Researcher: The target is a CesT family chaperone of the type III secretion system, from Alphaproteobacteria. The site spans helices, a strand and nearby loops, and the binder is an antibody Fv, numbered sequentially along each chain.

Target sequence: MFFDDLLARFGESLGMQDLCFDERDRCEFEFERLGHLQLEKKEDHLSVALSQTYDRFNPSMASKALAQSHFNSIFRYPVRAGLSKDERLVFFVQLDQSQADLSILEQVLDELSERFRQLAA

Starting antibody: VH: QVQLQQSGAELAKPGASVNLSCKASGYISFFDLIHWVKQRPGQGLEWIGYISPSDGYTSYNQQFKDKATLTADKSSSTAYMQLSRLTYEDSSVYYCARAIDLIGPGYPGMDVWGTGTTVTVSS VL: DVLMTQIPLSLPVSLGDQASISCRSSQNLVKYKGINFLEWYLQKPGQSPKLLIYKASDRFSGVPDRFSGSGSGTDFTLKISRVEAEDLGVYYCFQSAHYPYTFGSGTKLEIK

The two are predicted to dock like this:
Amino acid sequence: MFFDDLLARFGESLGMQDLCFDERDRCEFEFERLGHLQLEKKEDHLSVALSQTYDRFNPSMASKALAQSHFNSIFRYPVRAGLSKDERLVFFVQLDQSQADLSILEQVLDELSERFRQLAA
Amino acid sequence: QVQLQQSGAELAKPGASVNLSCKASGYISFFDLIHWVKQRPGQGLEWIGYISPSDGYTSYNQQFKDKATLTADKSSSTAYMQLSRLTYEDSSVYYCARAIDLIGPGYPGMDVWGTGTTVTVSS
Amino acid sequence: DVLMTQIPLSLPVSLGDQASISCRSSQNLVKYKGINFLEWYLQKPGQSPKLLIYKASDRFSGVPDRFSGSGSGTDFTLKISRVEAEDLGVYYCFQSAHYPYTFGSGTKLEIK
Repeated sequence: MFFDDLLARFGESLGMQDLCFDERDRCEFEFERLGHLQLEKKEDHLSVALSQTYDRFNPSMASKALAQSHFNSIFRYPVRAGLSKDERLVFFVQLDQSQADLSILEQVLDELSERFRQLAA
Repeated sequence: QVQLQQSGAELAKPGASVNLSCKASGYISFFDLIHWVKQRPGQGLEWIGYISPSDGYTSYNQQFKDKATLTADKSSSTAYMQLSRLTYEDSSVYYCARAIDLIGPGYPGMDVWGTGTTVTVSS
Repeated sequence: DVLMTQIPLSLPVSLGDQASISCRSSQNLVKYKGINFLEWYLQKPGQSPKLLIYKASDRFSGVPDRFSGSGSGTDFTLKISRVEAEDLGVYYCFQSAHYPYTFGSGTKLEIK
């Protein structure tokens, strides 16, 4: 309920109406330059994951991403890093119900995108 | 709800440069793009290019690459376009417009437009 | 560059008429998972353009249901089922599938 309302408000901010989670409690977005966003509703939290493809022949990107997840930068919500089966680097945050707010979601998305920009530098 | 405020009309001489601004009155996120569009008097619309204010990335219509320079200041939520070496052909209304970088599940296009800035090049 | 051809260039109507505007692109506008990157904009006299339709057929928030978009690939149509005075102005199709992005030449909807 809290996350369903959050998704609807987020969708409206993107100019879309009636956005909802699918039967697996997921909603996915593809941005042309900025990557793949997955929102996944789990029992009492929302997983916010941004992923981009990485060059498998440049393993330093994966090591750099994992190093960033050790709280080497200050952010209000813990950022985790991982690798997916599809050869993508993933940064994600988990939000609880008290954090089901559009402003918080936008701040998280800005932070996740910044993590990828730092890797490209 | 984002609104775009454009700078006021410009009167300039041939050979000069002008700077146009486009200030967003809301949060600019990593997925926002600011497009610039030219309209000559009584004519259609031409796409100039866009800038991503979050990282400064630009894409230009090649026809405008040597005419227009796009920049942005993320801290003030303001995008800028400099028009250089003005000629009479540059006399137009210039619009800025916000679009979202999104390509799926749906992409809404240029959903917020500024009111336009008129540039008049006259001797 | 993708050429966007609009027909007609001028469309005189009476209020309450149905109107139909055609847009043809020189290249296919499908970019991602079957989505047509084709939009329709209305510019009323003295105003900025406003988004009406995106993805060829989806109405933007607040756009009346008398506006409908259709088509796929290279051929697109905008229809207005019952023209009202507030619908008068110039309609532009726009593609964002291929750089540089391009507008059609415009269709002026005006009273007979």

How do the two meet?

Modeller: None of these antibodies has been made or assayed, so all structures and outcomes are predictions. Heavy-chain F30 and F31, in CDR-H1, cover a hydrophobic patch that includes target F10, L14, F31, L34 and L109. CDR-H3 pairs its backbone with that of target E30 and E32, while CDR-H2 meets target R33 and R117. The light chain reaches target E30 and E32. This design is the first template, and a variant replaces it only by ranking higher.

Researcher: What does the first trial, heavy-chain D101I in CDR-H3, do?

Modeller: It is predicted to be severely damaging. The aspartate rests against target F31 and E32 and hydrogen-bonds to the backbone of E32 and R33. Isoleucine removes a like charge near E32, but its side chain cannot form hydrogen bonds, which may be the greater cost. The variant cannot be placed reliably, so its contacts are unknown.

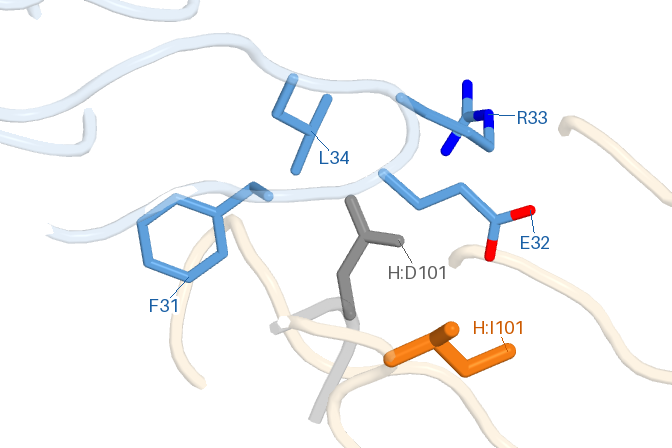
Heavy-chain D101I laid onto the template's pose near target F31, E32, R33 and L34, with the old side chain gray, the new one orange and target residues blue. These views use one predicted model apiece and draw its polar contacts as dashes; a bond that most other predictions lack is treated as absent in the text.

Researcher: What about heavy-chain S52I+S54T, in CDR-H2?

Modeller: The pair is expected to hurt. The serines only graze target R33 and R117, respectively. Isoleucine does no more with R33, and threonine has no lasting contact. Heavy-chain D101 gains a hydrogen bond to the backbone of target E32, but heavy-chain L102 leaves target M16. That lost packing may matter, though neither mutation can be blamed alone.

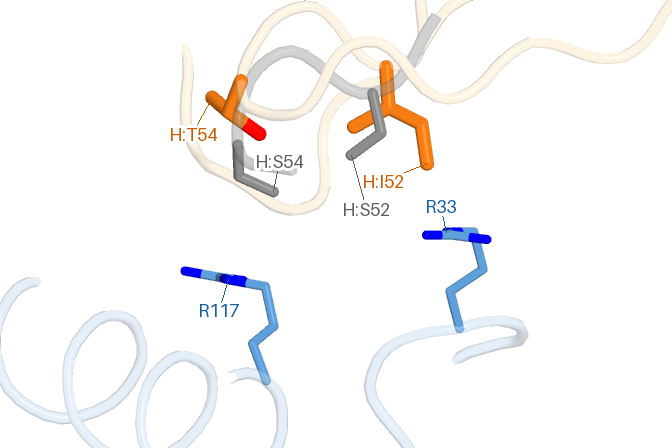
Heavy-chain S52I+S54T with target R33 and R117.

Researcher: And heavy-chain I103H, in CDR-H3?

Modeller: The modelled interface deteriorates. Isoleucine lies against target E30 and E32. Histidine keeps the backbone bond to E30 and adds a hydrogen bond to E32, but stops packing against E30. Nearby contacts rearrange, and heavy-chain D101 loses its backbone pairing with target E32. The new polar contact apparently fails to make up for a disturbed fit along the strand.

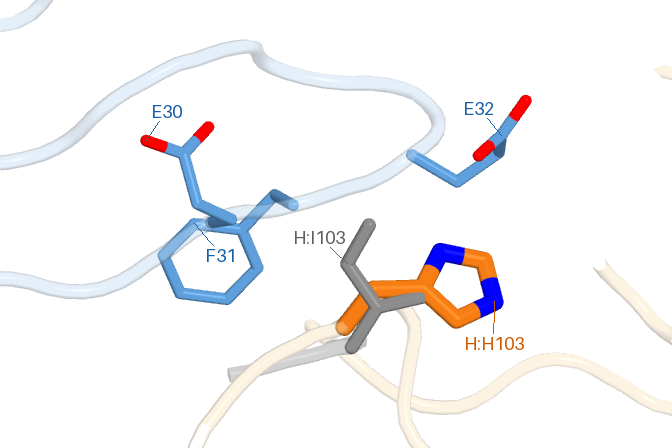
Heavy-chain I103H beside target E30, F31 and E32.

Researcher: How does heavy-chain Y57W+I100V fare?

Modeller: It is predicted to be tolerated, with no real gain, so the template stays. In CDR-H2, tryptophan leans on target R33 as tyrosine does. In CDR-H3, the smaller valine still reaches target L14. Each keeps its chemical character and its partner, which probably explains the tie.

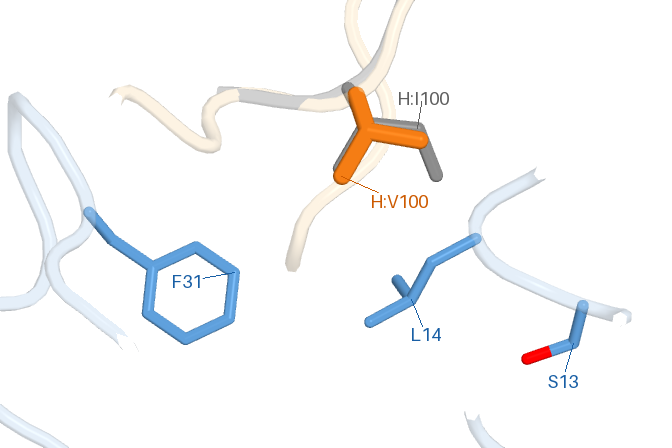
Heavy-chain I100V near target S13, L14 and F31.

Researcher: What happens with heavy-chain S29T + light-chain S61T?

Modeller: The variant is level with the template by the score, and is not kept. In CDR-H1, threonine trades serine's faint contact with target D110 for packing against E106. In CDR-L2, either residue merely brushes target Q17.

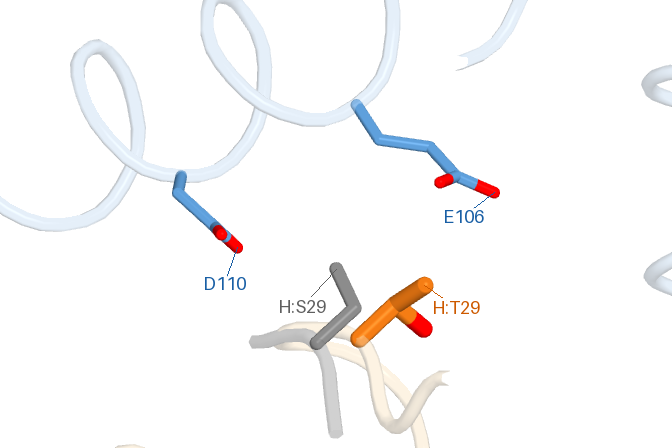
Heavy-chain S29T with target E106 and D110.

Researcher: And heavy-chain S54E?

Modeller: This mutation is predicted to impair binding. Where serine hardly reaches target R117, glutamate lies against it and forms a salt bridge. However, it also comes close to target E114, and heavy-chain L102 again loses target M16. Repulsion and lost packing may outweigh the bridge, since an added charge feels its partner's neighbours too.

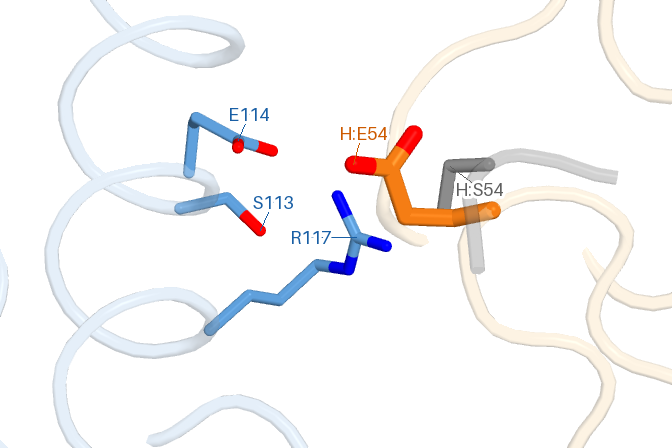
Heavy-chain S54E near target S113, E114 and R117.

Researcher: What comes of heavy-chain D101E+G104F, both in CDR-H3?

Modeller: The pair is predicted to be advantageous and becomes the template. Glutamate, one methylene longer than aspartate, keeps the bonds to the backbone of target E32 and R33. It adds a salt bridge with R33 and a hydrogen bond to the backbone of L34, and its charge no longer sits close to E32. Phenylalanine simply retains glycine's backbone bond to target E30.

Elsewhere, heavy-chain F31 gains target L34 and L109, and heavy-chain F30 bonds through its backbone to target R33 while leaving S113. Light-chain K31 loses its salt bridge with target E32. The contacts suggest that the longer acid fits better, but this trial cannot separate the two mutations.

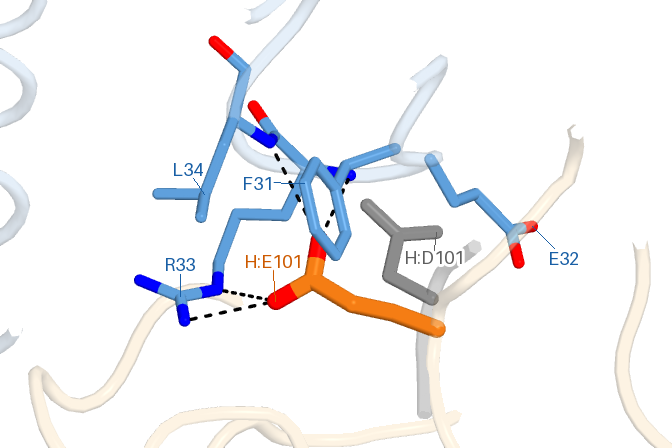
Heavy-chain D101E with target F31, E32, R33 and L34.

Researcher: On that template, what does light-chain Y32F+Y99A do?

Modeller: It is expected neither to help nor to hurt, and is set aside. In CDR-L1, phenylalanine sits against target E30 just as tyrosine does, so the hydroxyl seems dispensable. In CDR-L3, alanine gives up only a marginal contact with target E32, against which heavy-chain L33 now settles.

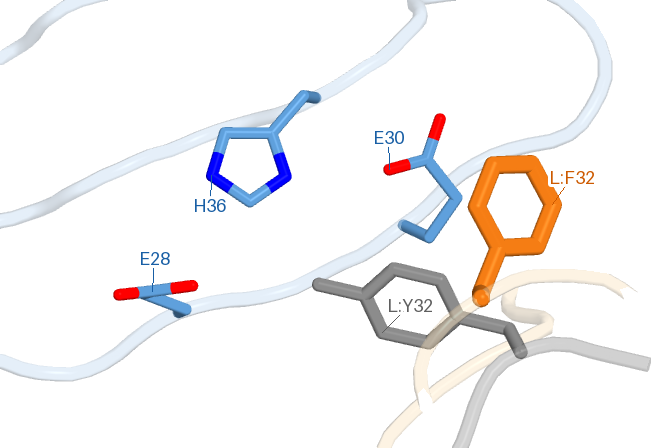
Light-chain Y32F near target E28, E30 and H36.

Researcher: And heavy-chain Y57F?

Modeller: That is inferior by the score. The ring still lies on target R33, but heavy-chain F30 loses its hydrogen bond to that arginine and heavy-chain S52 loses its packing there. The salt bridge from light-chain K33 to target E28 also goes, while heavy-chain Y27 gains a hydrogen bond to target E106. Since tryptophan is tolerated in the earlier pair, a ring bearing a polar group may help organize the surroundings of R33, though no direct bond from the hydroxyl is evident.

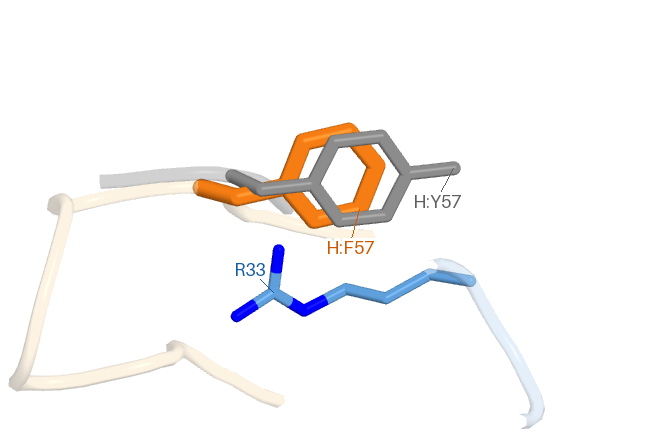
Heavy-chain Y57F beside target R33.

Researcher: What is the result of heavy-chain E101I?

Modeller: The modelled interface deteriorates sharply. Isoleucine preserves the packing against target F31 and L34 and the backbone pairing with E32. It loses the salt bridge with R33 and the bonds to the backbone of R33 and L34, and heavy-chain F30 and S52 lose contacts with that arginine too. Together with the first trial, this suggests that the position needs a carboxylate, for which hydrophobic bulk is no substitute.

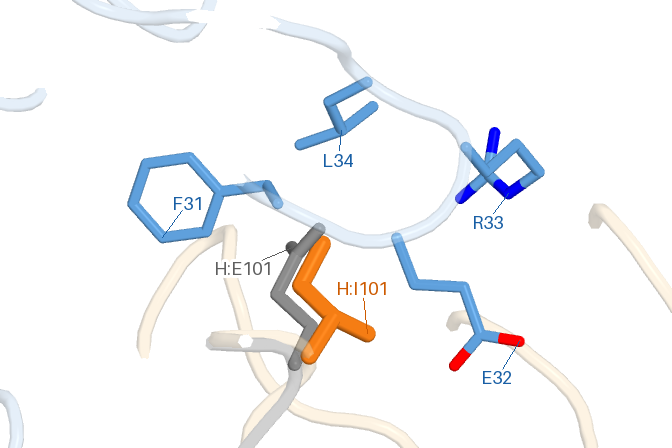
Heavy-chain E101I with target F31, E32, R33 and L34.

Researcher: How about heavy-chain P105R, in CDR-H3?

Modeller: It is expected to hurt badly. Proline nestles against target M16 and F29. Arginine keeps M16 and bonds to the backbone of target E28. Heavy-chain F104 takes over the contact with target F29 but loses its backbone bond to E30, and light-chain K33 loses its salt bridge. Proline's rigidity plausibly holds the loop in shape for pairing with the strand.

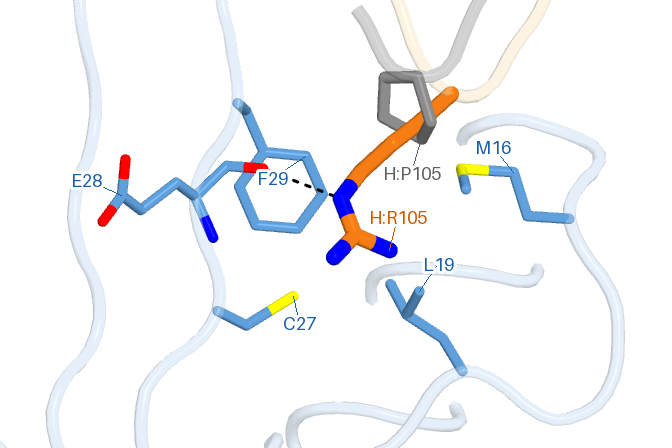
Heavy-chain P105R near target M16, L19, C27, E28 and F29.

Researcher: What does heavy-chain D55G do in CDR-H2?

Modeller: It is predicted to be damaging. In this template, the aspartate forms salt bridges with target R33 and R117, whereas glycine scarcely reaches R117. Light-chain K33 and Y101 also lose their contacts with target E28 and E32, respectively. The likely cost is removing a negative charge from between the arginines.

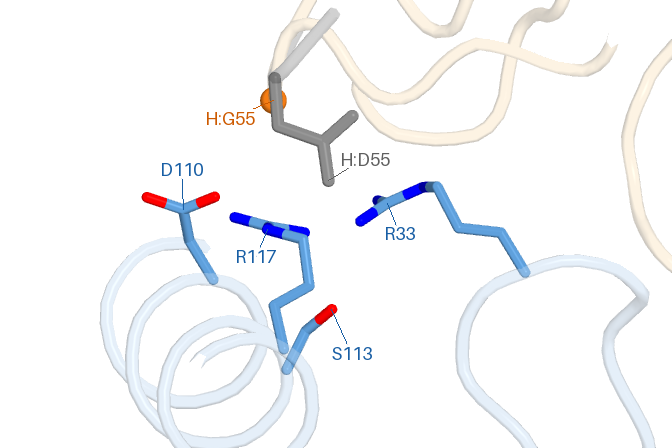
Heavy-chain D55G with target R33, D110, S113 and R117.

Researcher: And light-chain K33N, in CDR-L1?

Modeller: This is predicted to improve binding, and it is carried forward as the new template. Lysine forms a salt bridge with target E28, while asparagine makes no persistent contact. Heavy-chain L33 gains packing against target E32, but that also happens with light-chain Y32F+Y99A, to no net benefit. The contacts therefore do not explain the gain, though they suggest that this salt bridge is expendable.

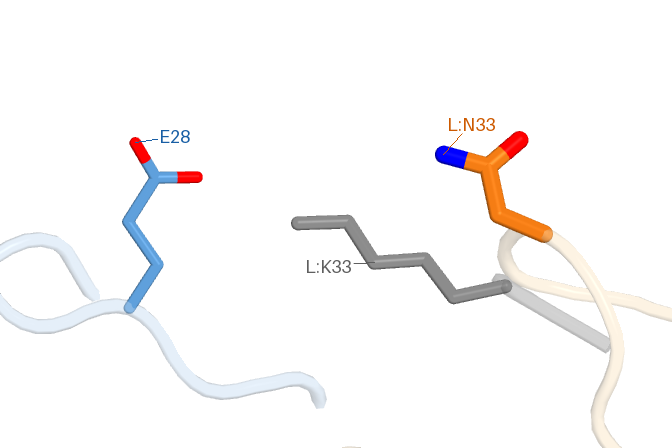
Light-chain K33N near target E28.

Researcher: What about heavy-chain Y57K+I100L?

Modeller: By the score, the pair is inferior to the template. Lysine still lies along target R33 and adds a hydrogen bond to its backbone, and leucine keeps isoleucine's contact with target L14. Replacing a ring with a positive charge beside arginine may be unfavorable, or leucine's different branching may fit less well. Their effects cannot be told apart.

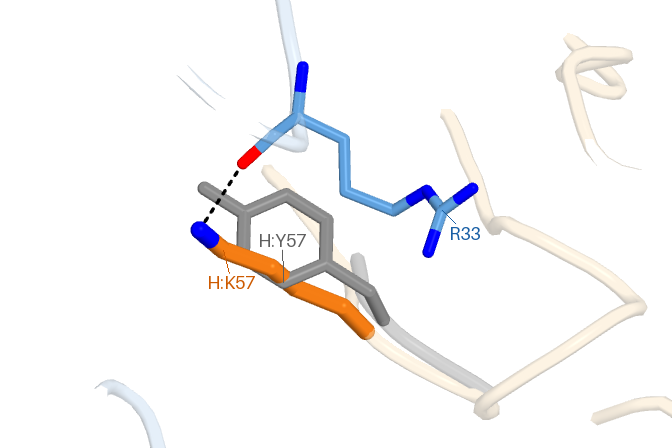
Heavy-chain Y57K beside target R33.

Researcher: Which design is best overall?

Modeller: The one carrying heavy-chain D101E+G104F and light-chain K33N. It is far superior to the start by the score, although confidence in its predicted interface is only moderate.

Final antibody: VH: QVQLQQSGAELAKPGASVNLSCKASGYISFFDLIHWVKQRPGQGLEWIGYISPSDGYTSYNQQFKDKATLTADKSSSTAYMQLSRLTYEDSSVYYCARAIELIFPGYPGMDVWGTGTTVTVSS VL: DVLMTQIPLSLPVSLGDQASISCRSSQNLVKYNGINFLEWYLQKPGQSPKLLIYKASDRFSGVPDRFSGSGSGTDFTLKISRVEAEDLGVYYCFQSAHYPYTFGSGTKLEIK

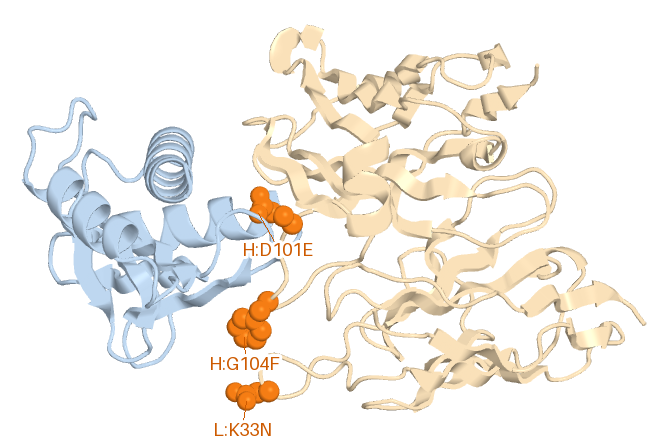
The whole final complex, with the target pale blue, the binder pale orange and the side chains that differ from the start as orange spheres.

Researcher: What does this target want from a binder?

Modeller: The predictions favor hydrophobic cover for the patch around target L14, F31 and L34, supplied here by heavy-chain F30, F31, I100 and L102, of which only I100 is varied. They also favor a CDR-H3 backbone paired with target E30 and E32, with isoleucine preferred to histidine at heavy-chain 103 and proline strongly preferred to arginine at 105.

Around target R33, they favor acids at heavy-chain 55 and 101, the best version having glutamate at 101 alongside phenylalanine at 104. Heavy-chain 57 appears to suit an aromatic ring with a polar group, and light-chain 33 does better with asparagine than lysine.

They disfavor isoleucine at heavy-chain 101, branched side chains at heavy-chain 52 and 54 together, and glutamate at heavy-chain 54, close to target E114. An extra hydrogen bond or salt bridge is not expected to pay when it comes at the expense of backbone pairing or brings like charges together.